# Antibody design against 4a-hydroxytetrahydrobiopterin dehydratase

The target is 4a-hydroxytetrahydrobiopterin dehydratase from *Celerinatantimonas*, possibly a single domain of it: MAKNEQIKANALDQSQISQLLSHLDHWQLQQVDNASRLVKKYRCTQFADAMLLANQIANMAQLENHHPRLTIQSQWVQVVWWSESCQGLTEMDFIMAARCDELAERNVG

The starting antibody Fv, with heavy (HC) and light (LC) chains each numbered sequentially: VH: EVQLVESGGGLVQPGGSLRLSCAASGFTFSGNYMHWVRQAPGKGLEWVASINTLSGSTSYADSVKGRFTISADTSKNTAYLQMNSLRAEDTAVYYCARRRIKIVDGGIYAVMAYWGQGTLVTVSS VL: DIQMTQSPSSLSASVGDRVTITCRASQSIDRYLAWYQQKPGSAPSLLIYSASTLQSGVPSRFSGSRSGTDFTLTISSLQPEDFATYYCQQSYHGSLWTFGQGTKVEIK

In silico complex, binder last:
Amino acid sequence: MAKNEQIKANALDQSQISQLLSHLDHWQLQQVDNASRLVKKYRCTQFADAMLLANQIANMAQLENHHPRLTIQSQWVQVVWWSESCQGLTEMDFIMAARCDELAERNVG
Amino acid sequence: EVQLVESGGGLVQPGGSLRLSCAASGFTFSGNYMHWVRQAPGKGLEWVASINTLSGSTSYADSVKGRFTISADTSKNTAYLQMNSLRAEDTAVYYCARRRIKIVDGGIYAVMAYWGQGTLVTVSS
Amino acid sequence: DIQMTQSPSSLSASVGDRVTITCRASQSIDRYLAWYQQKPGSAPSLLIYSASTLQSGVPSRFSGSRSGTDFTLTISSLQPEDFATYYCQQSYHGSLWTFGQGTKVEIK
Repeated sequence: MAKNEQIKANALDQSQISQLLSHLDHWQLQQVDNASRLVKKYRCTQFADAMLLANQIANMAQLENHHPRLTIQSQWVQVVWWSESCQGLTEMDFIMAARCDELAERNVG
Repeated sequence: EVQLVESGGGLVQPGGSLRLSCAASGFTFSGNYMHWVRQAPGKGLEWVASINTLSGSTSYADSVKGRFTISADTSKNTAYLQMNSLRAEDTAVYYCARRRIKIVDGGIYAVMAYWGQGTLVTVSS
Repeated sequence: DIQMTQSPSSLSASVGDRVTITCRASQSIDRYLAWYQQKPGSAPSLLIYSASTLQSGVPSRFSGSRSGTDFTLTISSLQPEDFATYYCQQSYHGSLWTFGQGTKVEIK
């Protein structure tokens, strides 16, 4: 039952997570499968707007080679970030969260 | 355009109370942090309080804890600062400010990107 | 609590001079340092963030740098419109902020 000790680099501790989270607007920490994840739900006017935002996030994720879970509903999209390689959060998860906010703000209106 | 307009300042006696307002326009008020920063005459800037307009979470400078309360009404796009037990050293111009998140060099940085023009509070006998 | 010590408190300089203002943090704040300019009668305005990144519209004569917990604002060639008070501000935690005491720049 020995764990593989290859999971370590770039994983943030609780103090680092708290510090970075303080720089985000309305992202929440959630425990899923014994790992911390960043979660935010964006409200949208209609399903087409939700799909547009989701596609923009997907395109950005592909360029950065770092991918979220996306859940699309009629009037919102939920975005979840985590780093599978370390079973937790890295600085990249927070950067991607901030980029999602930039995309969502651009679509307001 | 983003606009922040403070109001509610005035002359008040020590021990008195005053409520400041910060009316916001040009952005979605819900989902933003709002801040109060004050400046005593001839002195520097002092951060006073912050509020997360979605969760209602607040933070205060030690100099005002227990006396000042920051709040927000998202239906009115307005943040408030309730100031109780006022002291002469609370005399200042009070600014409200909106933070923005900047992404640069692989990091994220909150900054006070937008400021109101301020409202004067004078605490004097 | 993170304290910011700014110096000098004031200075006088001529148009064209190189001006340097320093700010020291009481503990590591990484690059979570911004500079603000405040002209008389006006609210502060953002000048530099992330220690060295110029805000949009800020002239290139302004620059910022970091060495450990020491931060420097430089105006390479002072102009008449640069008469103002300058503040550093730490934002290590995005909702708990501290300003330096300010540096008043007066033009001879």

All structures and outcomes here are model predictions, and none has been checked by experiment.

## Step 1: HC Y33T/T53D and LC S91Y

With HC Y33T/T53D and LC S91Y, the variant scores far below the starting design, which remains the current lead. Originally, HC Tyr33 grazes target Leu24 and Asp25, HC Thr53 grazes His26, and the LC Ser91 backbone hydrogen-bonds to His23. The variant has no reliable pose. A bulky tyrosine might crowd His23, but the three replacements cannot be separated.

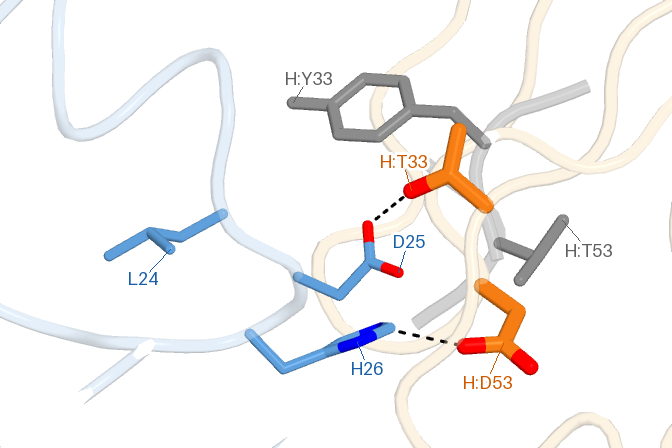
HC Y33T/T53D near target Leu24, Asp25 and His26, with old side chains gray, new ones orange and target residues blue. Here and below, any dashes link polar atoms that lie close in one sampled model; some don't hold up in repeat predictions, and the text doesn't count them.

## Step 2: HC I101L

HC I101L comes out far behind in the prediction and is dropped. In CDR-H3, HC Ile101 packs against target His23, whereas leucine leaves the complex without a dependable pose. The two are isomers, so shape is the likely cause: isoleucine branches at the β-carbon, next to the backbone, and leucine one carbon farther out.

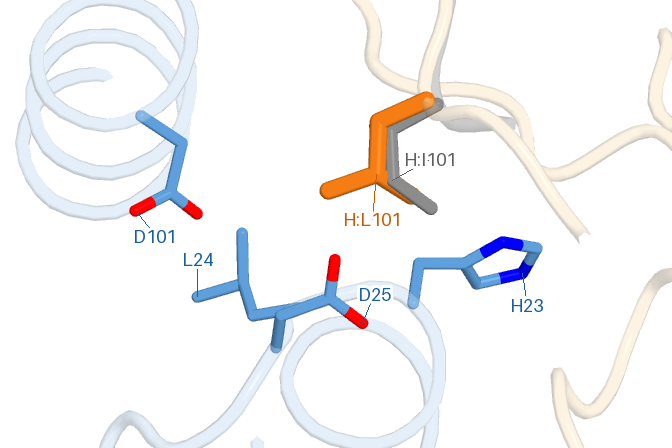
HC I101L with target His23, Leu24, Asp25 and Asp101.

## Step 3: HC S30I/G31Y/I101V

HC S30I/G31Y/I101V scores about level with the current lead and is not kept. In CDR-H1, HC Ile30 gains a backbone hydrogen bond to target His26. HC Tyr31 loses the one glycine made, instead packing on target Lys40 and bonding to the Arg43 backbone. The shorter HC Val101 only brushes His23 and its surroundings. Gains and losses may cancel, but β-branched valine is tolerated in this combination.

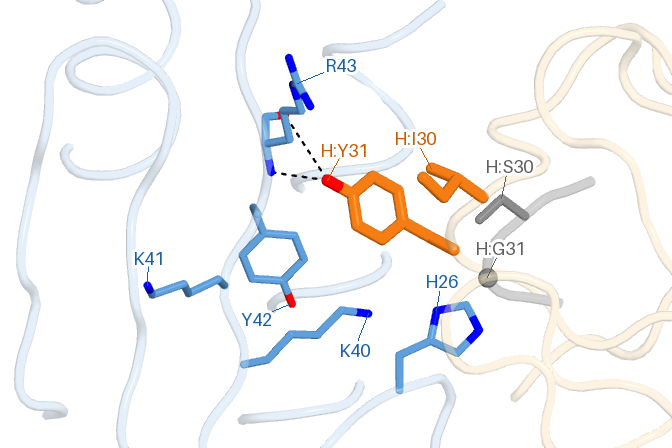
HC S30I/G31Y with target His26, Lys40, Lys41, Tyr42 and Arg43.

## Step 4: HC N52T/G106W and LC Y92N

Combining HC N52T/G106W with LC Y92N puts the variant far below the current lead, so it is discarded. Beforehand, HC Asn52 hydrogen-bonds to target His26, HC Gly106 skims Ile95, and LC Tyr92 packs on Gln19 while its backbone bonds to Gln19 and His23. No credible pose remains. Either losing the tyrosine ring or forcing tryptophan into a glycine position could contribute.

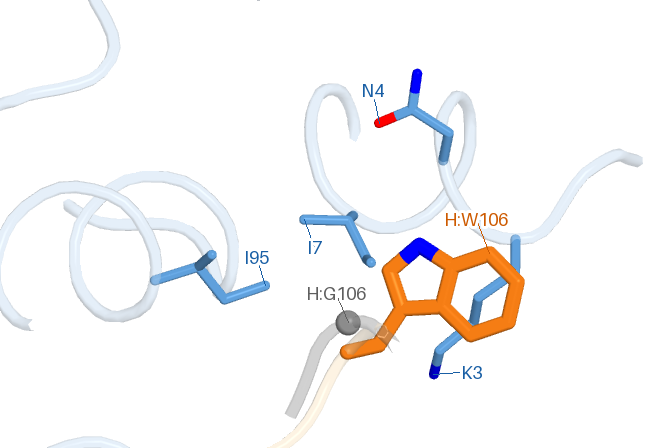
HC G106W with target Lys3, Asn4, Ile7 and Ile95.

## Step 5: HC G106S

HC G106S comes out ahead in the prediction and becomes the current lead. A faint contact with target Ile95 gives way to an equally faint one with Glu91, and HC Asn52 loses its hydrogen bond to His26. These contacts do not explain the gain. Serine may restrain CDR-H3, since it permits fewer backbone conformations than glycine.

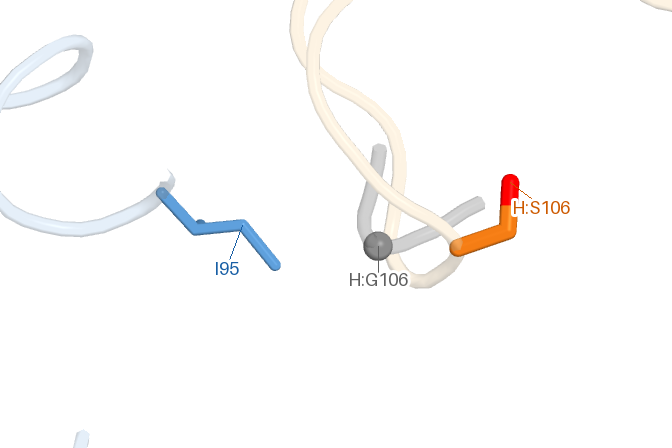
HC G106S beside target Ile95.

## Step 6: HC N52D/I101T/S106T

HC N52D/I101T/S106T scores above the current lead, and all three replacements are carried forward. In CDR-H2, HC Asp52 packs on and hydrogen-bonds to target His26, which asparagine had only grazed. A carboxylate is a good acceptor for an imidazole NH. HC Thr101 keeps the β-branch and trades packing for a hydrogen bond to the His23 backbone, while HC Thr106 stays in light contact with Glu91.

Nearby, HC Tyr33 gains packing on target Asp25, and LC His93 loses packing on Gln19. The new hydrogen bonds plausibly help, though neither is tested alone.

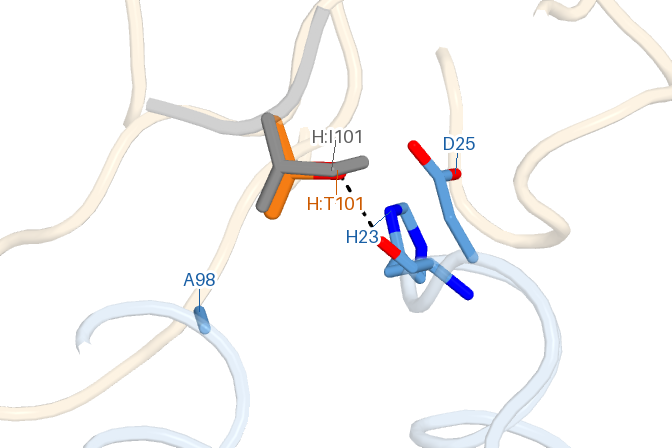
HC I101T with target His23, Asp25 and Ala98.

## Step 7: HC K102L

The single replacement HC K102L scores below the current lead and is set aside. Neither residue makes a lasting target contact, so the contacts offer no explanation. Lysine may suit an exposed loop position better, or complement the target's acidic residues from a distance.

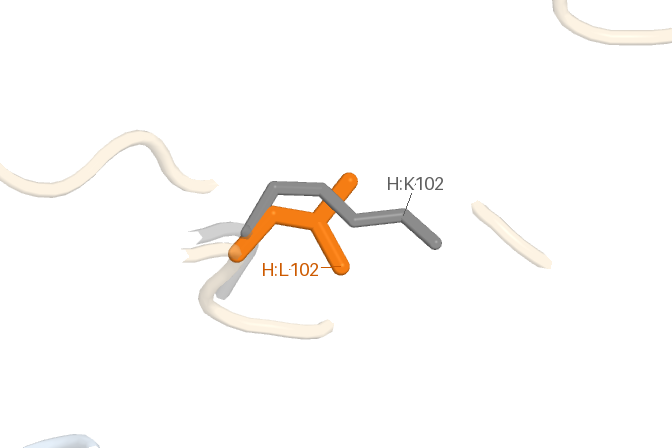
HC K102L, with no target residue near enough to draw.

## Step 8: HC R99L/T106N and LC Y32G

HC R99L/T106N with LC Y32G falls far behind in the prediction, leaving the current lead in place. HC Arg99 had formed a salt bridge with target Asp25, packed on His23 and hydrogen-bonded to the Ser22 and Leu24 backbones. LC Tyr32 had packed on Gln19 and His23 and bonded to Gln19, while HC Thr106 was peripheral. The variant finds no settled pose, probably because leucine cannot supply arginine's polar network and glycine cannot replace a ring.

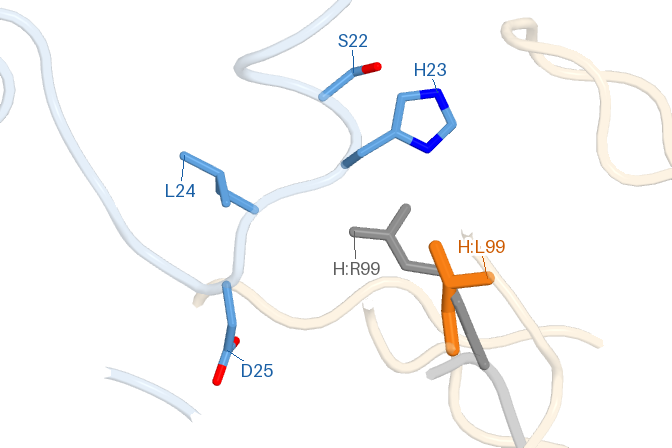
HC R99L with target Ser22, His23, Leu24 and Asp25.

## Step 9: HC Y33N/R99G/V104F

HC Y33N/R99G/V104F scores far below the current lead and is not retained. It removes the HC Arg99 side chain and the HC Tyr33 ring, which covered target Asp25 and His26, and adds bulk where HC Val104 skimmed Ile95. The pose becomes uncertain. Arginine loss is again a suspect, but the other replacements could also matter.

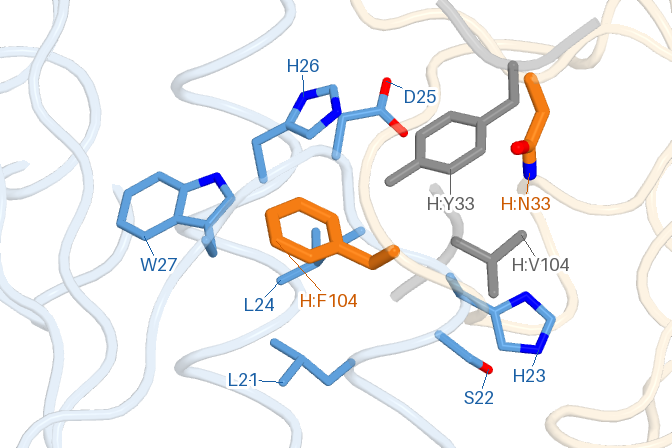
HC Y33N/V104F overlaid on the earlier design's pose, with target Leu21 through Trp27.

## Step 10: HC D52N/I103T/T106G

The variant HC D52N/I103T/T106G comes out far behind in the prediction and is dropped. HC Asn52 loses steady contact with target His26. HC Ile103 had packed against Ala98, Arg99 and Glu102 on a target helix, but threonine barely reaches them. HC Gly106 remains peripheral.

HC Tyr33 also loses its Asp25 packing, and LC Tyr32 its Gln19 hydrogen bond. A new HC Asn32 backbone bond to His26 and HC Ile108 packing on Leu20 apparently fail to compensate.

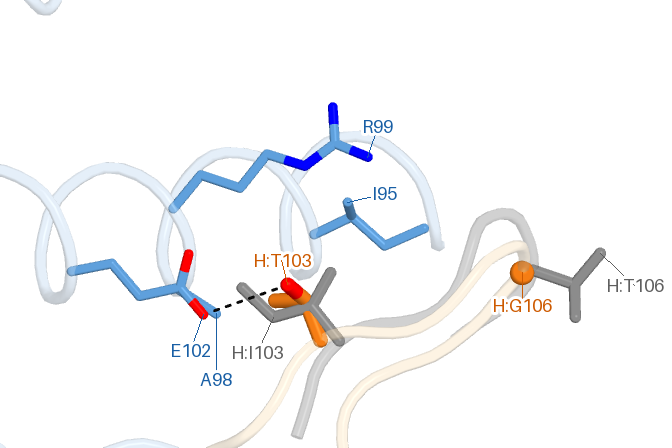
HC I103T/T106G with target Ile95, Ala98, Arg99 and Glu102.

## Step 11: HC R98N/I103F and LC Y32F

Together, HC R98N/I103F and LC Y32F score below the current lead, which stands. HC Asn98 loses arginine's salt bridge to target Glu105. LC Phe32 preserves ring packing but lacks the hydroxyl that bonded to Gln19, and HC Phe103 packs on the same residues as isoleucine. The polar losses are the likelier cause, despite a new salt bridge from LC Arg31 to target Glu91.

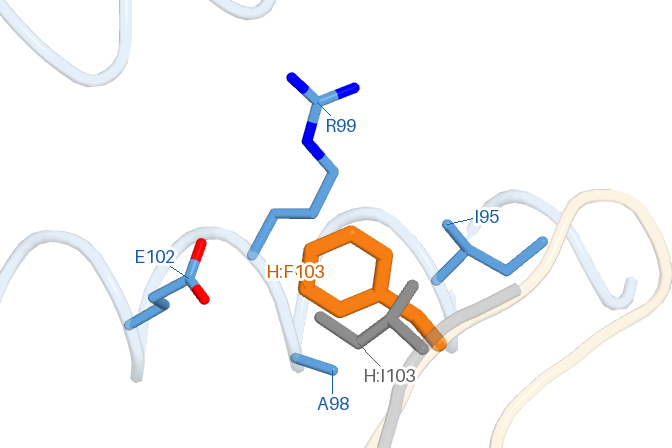
HC I103F with target Ile95, Ala98, Arg99 and Glu102.

## Step 12: HC L54K/V104T/T106S

HC L54K/V104T/T106S comes out ahead in the prediction and becomes the current lead. HC Lys54 packs on target His26 as leucine did, HC Thr104 grazes Ile95 as valine did, and HC Ser106 brushes Ile95 as well as Glu91. So small a change in contacts leaves the gain unexplained. More polar side chains may suit these edge positions, with lysine still offering a hydrocarbon stem for packing.

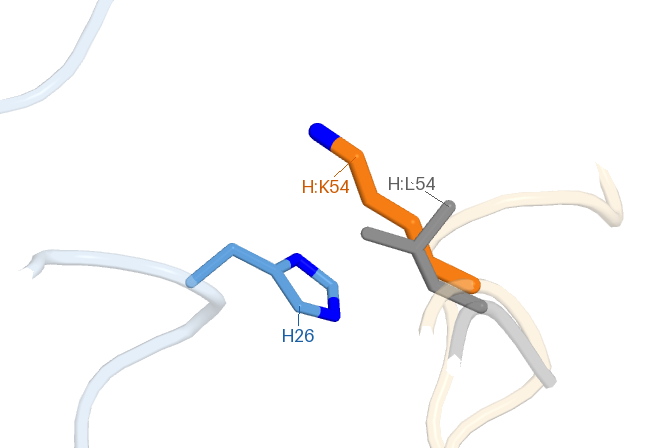
HC L54K beside target His26.

## Step 13: HC K54N/R99T and LC H93L

With HC K54N/R99T and LC H93L, the design scores far below the current lead and is discarded. The replaced residues supplied HC Lys54 packing on target His26, LC His93 packing on Ser22, and the HC Arg99 network. No trustworthy pose emerges. Threonine is short and uncharged, so it is unlikely to reproduce arginine's links to Asp25 and the target backbone.

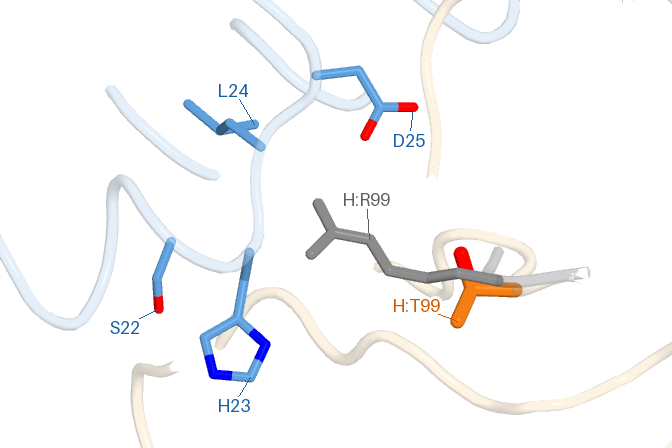
HC R99T overlaid on the earlier design's pose, with target Ser22, His23, Leu24 and Asp25.

## Step 14: HC G31D

HC G31D comes out roughly even in the prediction and is not adopted. Glycine only skimmed target Asp25 and His26. Aspartate hydrogen-bonds to His26, and HC Tyr33 gains a bond to the His26 backbone. Extra hydrogen bonds need not help, and here desolvating a carboxylate near target Asp25 may offset them.

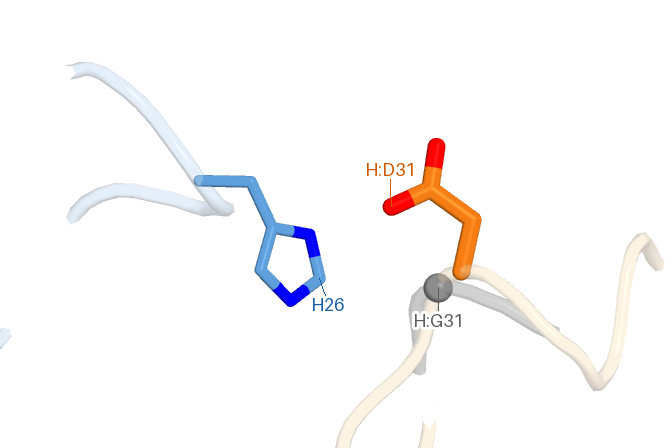
HC G31D beside target His26.

## Step 15: HC D52N/K54N/S106G

HC D52N/K54N/S106G scores below the current lead and is not kept. HC Asn52 loses aspartate's hydrogen bond and packing with target His26, and HC Tyr33 stops packing on Asp25 and His26. HC Asn54 and HC Gly106 retain their predecessors' contacts. As in step 10, Asp52 and the small hydroxyl side chain at HC 106 are removed together, so either loss may contribute.

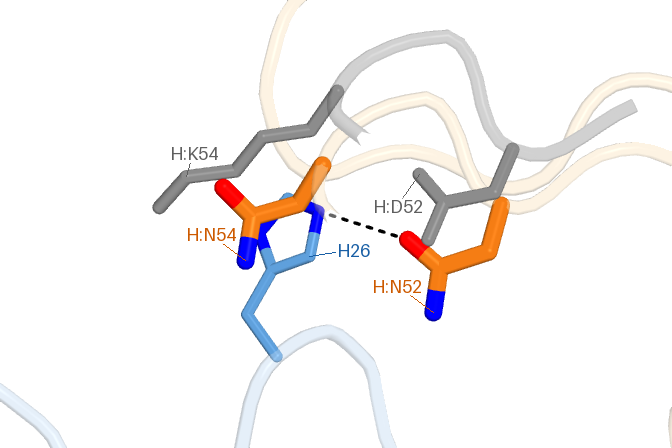
HC D52N/K54N beside target His26.

## What the target asks of a binder

The best design comes from step 12. It carries HC N52D/L54K/I101T/V104T/G106S, scores far above the start and has a confidently predicted interface.

Final sequence: VH: EVQLVESGGGLVQPGGSLRLSCAASGFTFSGNYMHWVRQAPGKGLEWVASIDTKSGSTSYADSVKGRFTISADTSKNTAYLQMNSLRAEDTAVYYCARRRTKITDSGIYAVMAYWGQGTLVTVSS VL: DIQMTQSPSSLSASVGDRVTITCRASQSIDRYLAWYQQKPGSAPSLLIYSASTLQSGVPSRFSGSRSGTDFTLTISSLQPEDFATYYCQQSYHGSLWTFGQGTKVEIK

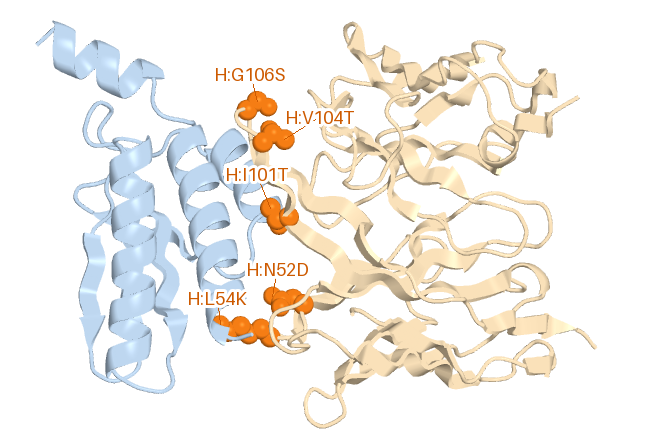
The final complex, with the target pale blue, the binder pale orange and side chains that differ from the start as orange spheres.

The predictions favor a polar grip on target Gln19 and Ser22 through His26. HC Arg99 is central, pairing with Asp25 and bonding to the target backbone. Every variant lacking it loses its pose, although each carries other replacements. Around His23, the favored arrangement uses β-branched HC Thr101, the LC Tyr32 ring, and backbone bonds from HC Ala110, LC Ser91 and LC Tyr92. LC Tyr32 also offers its hydroxyl to Gln19. His26 is best served by an acceptor, HC Asp52, with packing from HC Tyr33 and HC Lys54.

Along the target's C-terminal helix, the modelled interface uses hydrophobic HC Ile103 against Ala98, Arg99 and Glu102, and HC Ile108 against Phe94 and Ile95. Positively charged HC Arg98 and HC Arg100 pair with Glu105. At the edge, the predictions favor serine over glycine at HC 106 and accommodate threonine at HC 104.

Leucine at HC 101 or HC 102 is disfavored even on its own. Combined replacements also caution against shortening the interface arginines, removing tyrosine rings, shrinking HC Ile103, or placing large aromatics at HC 104, HC 106 or LC 91.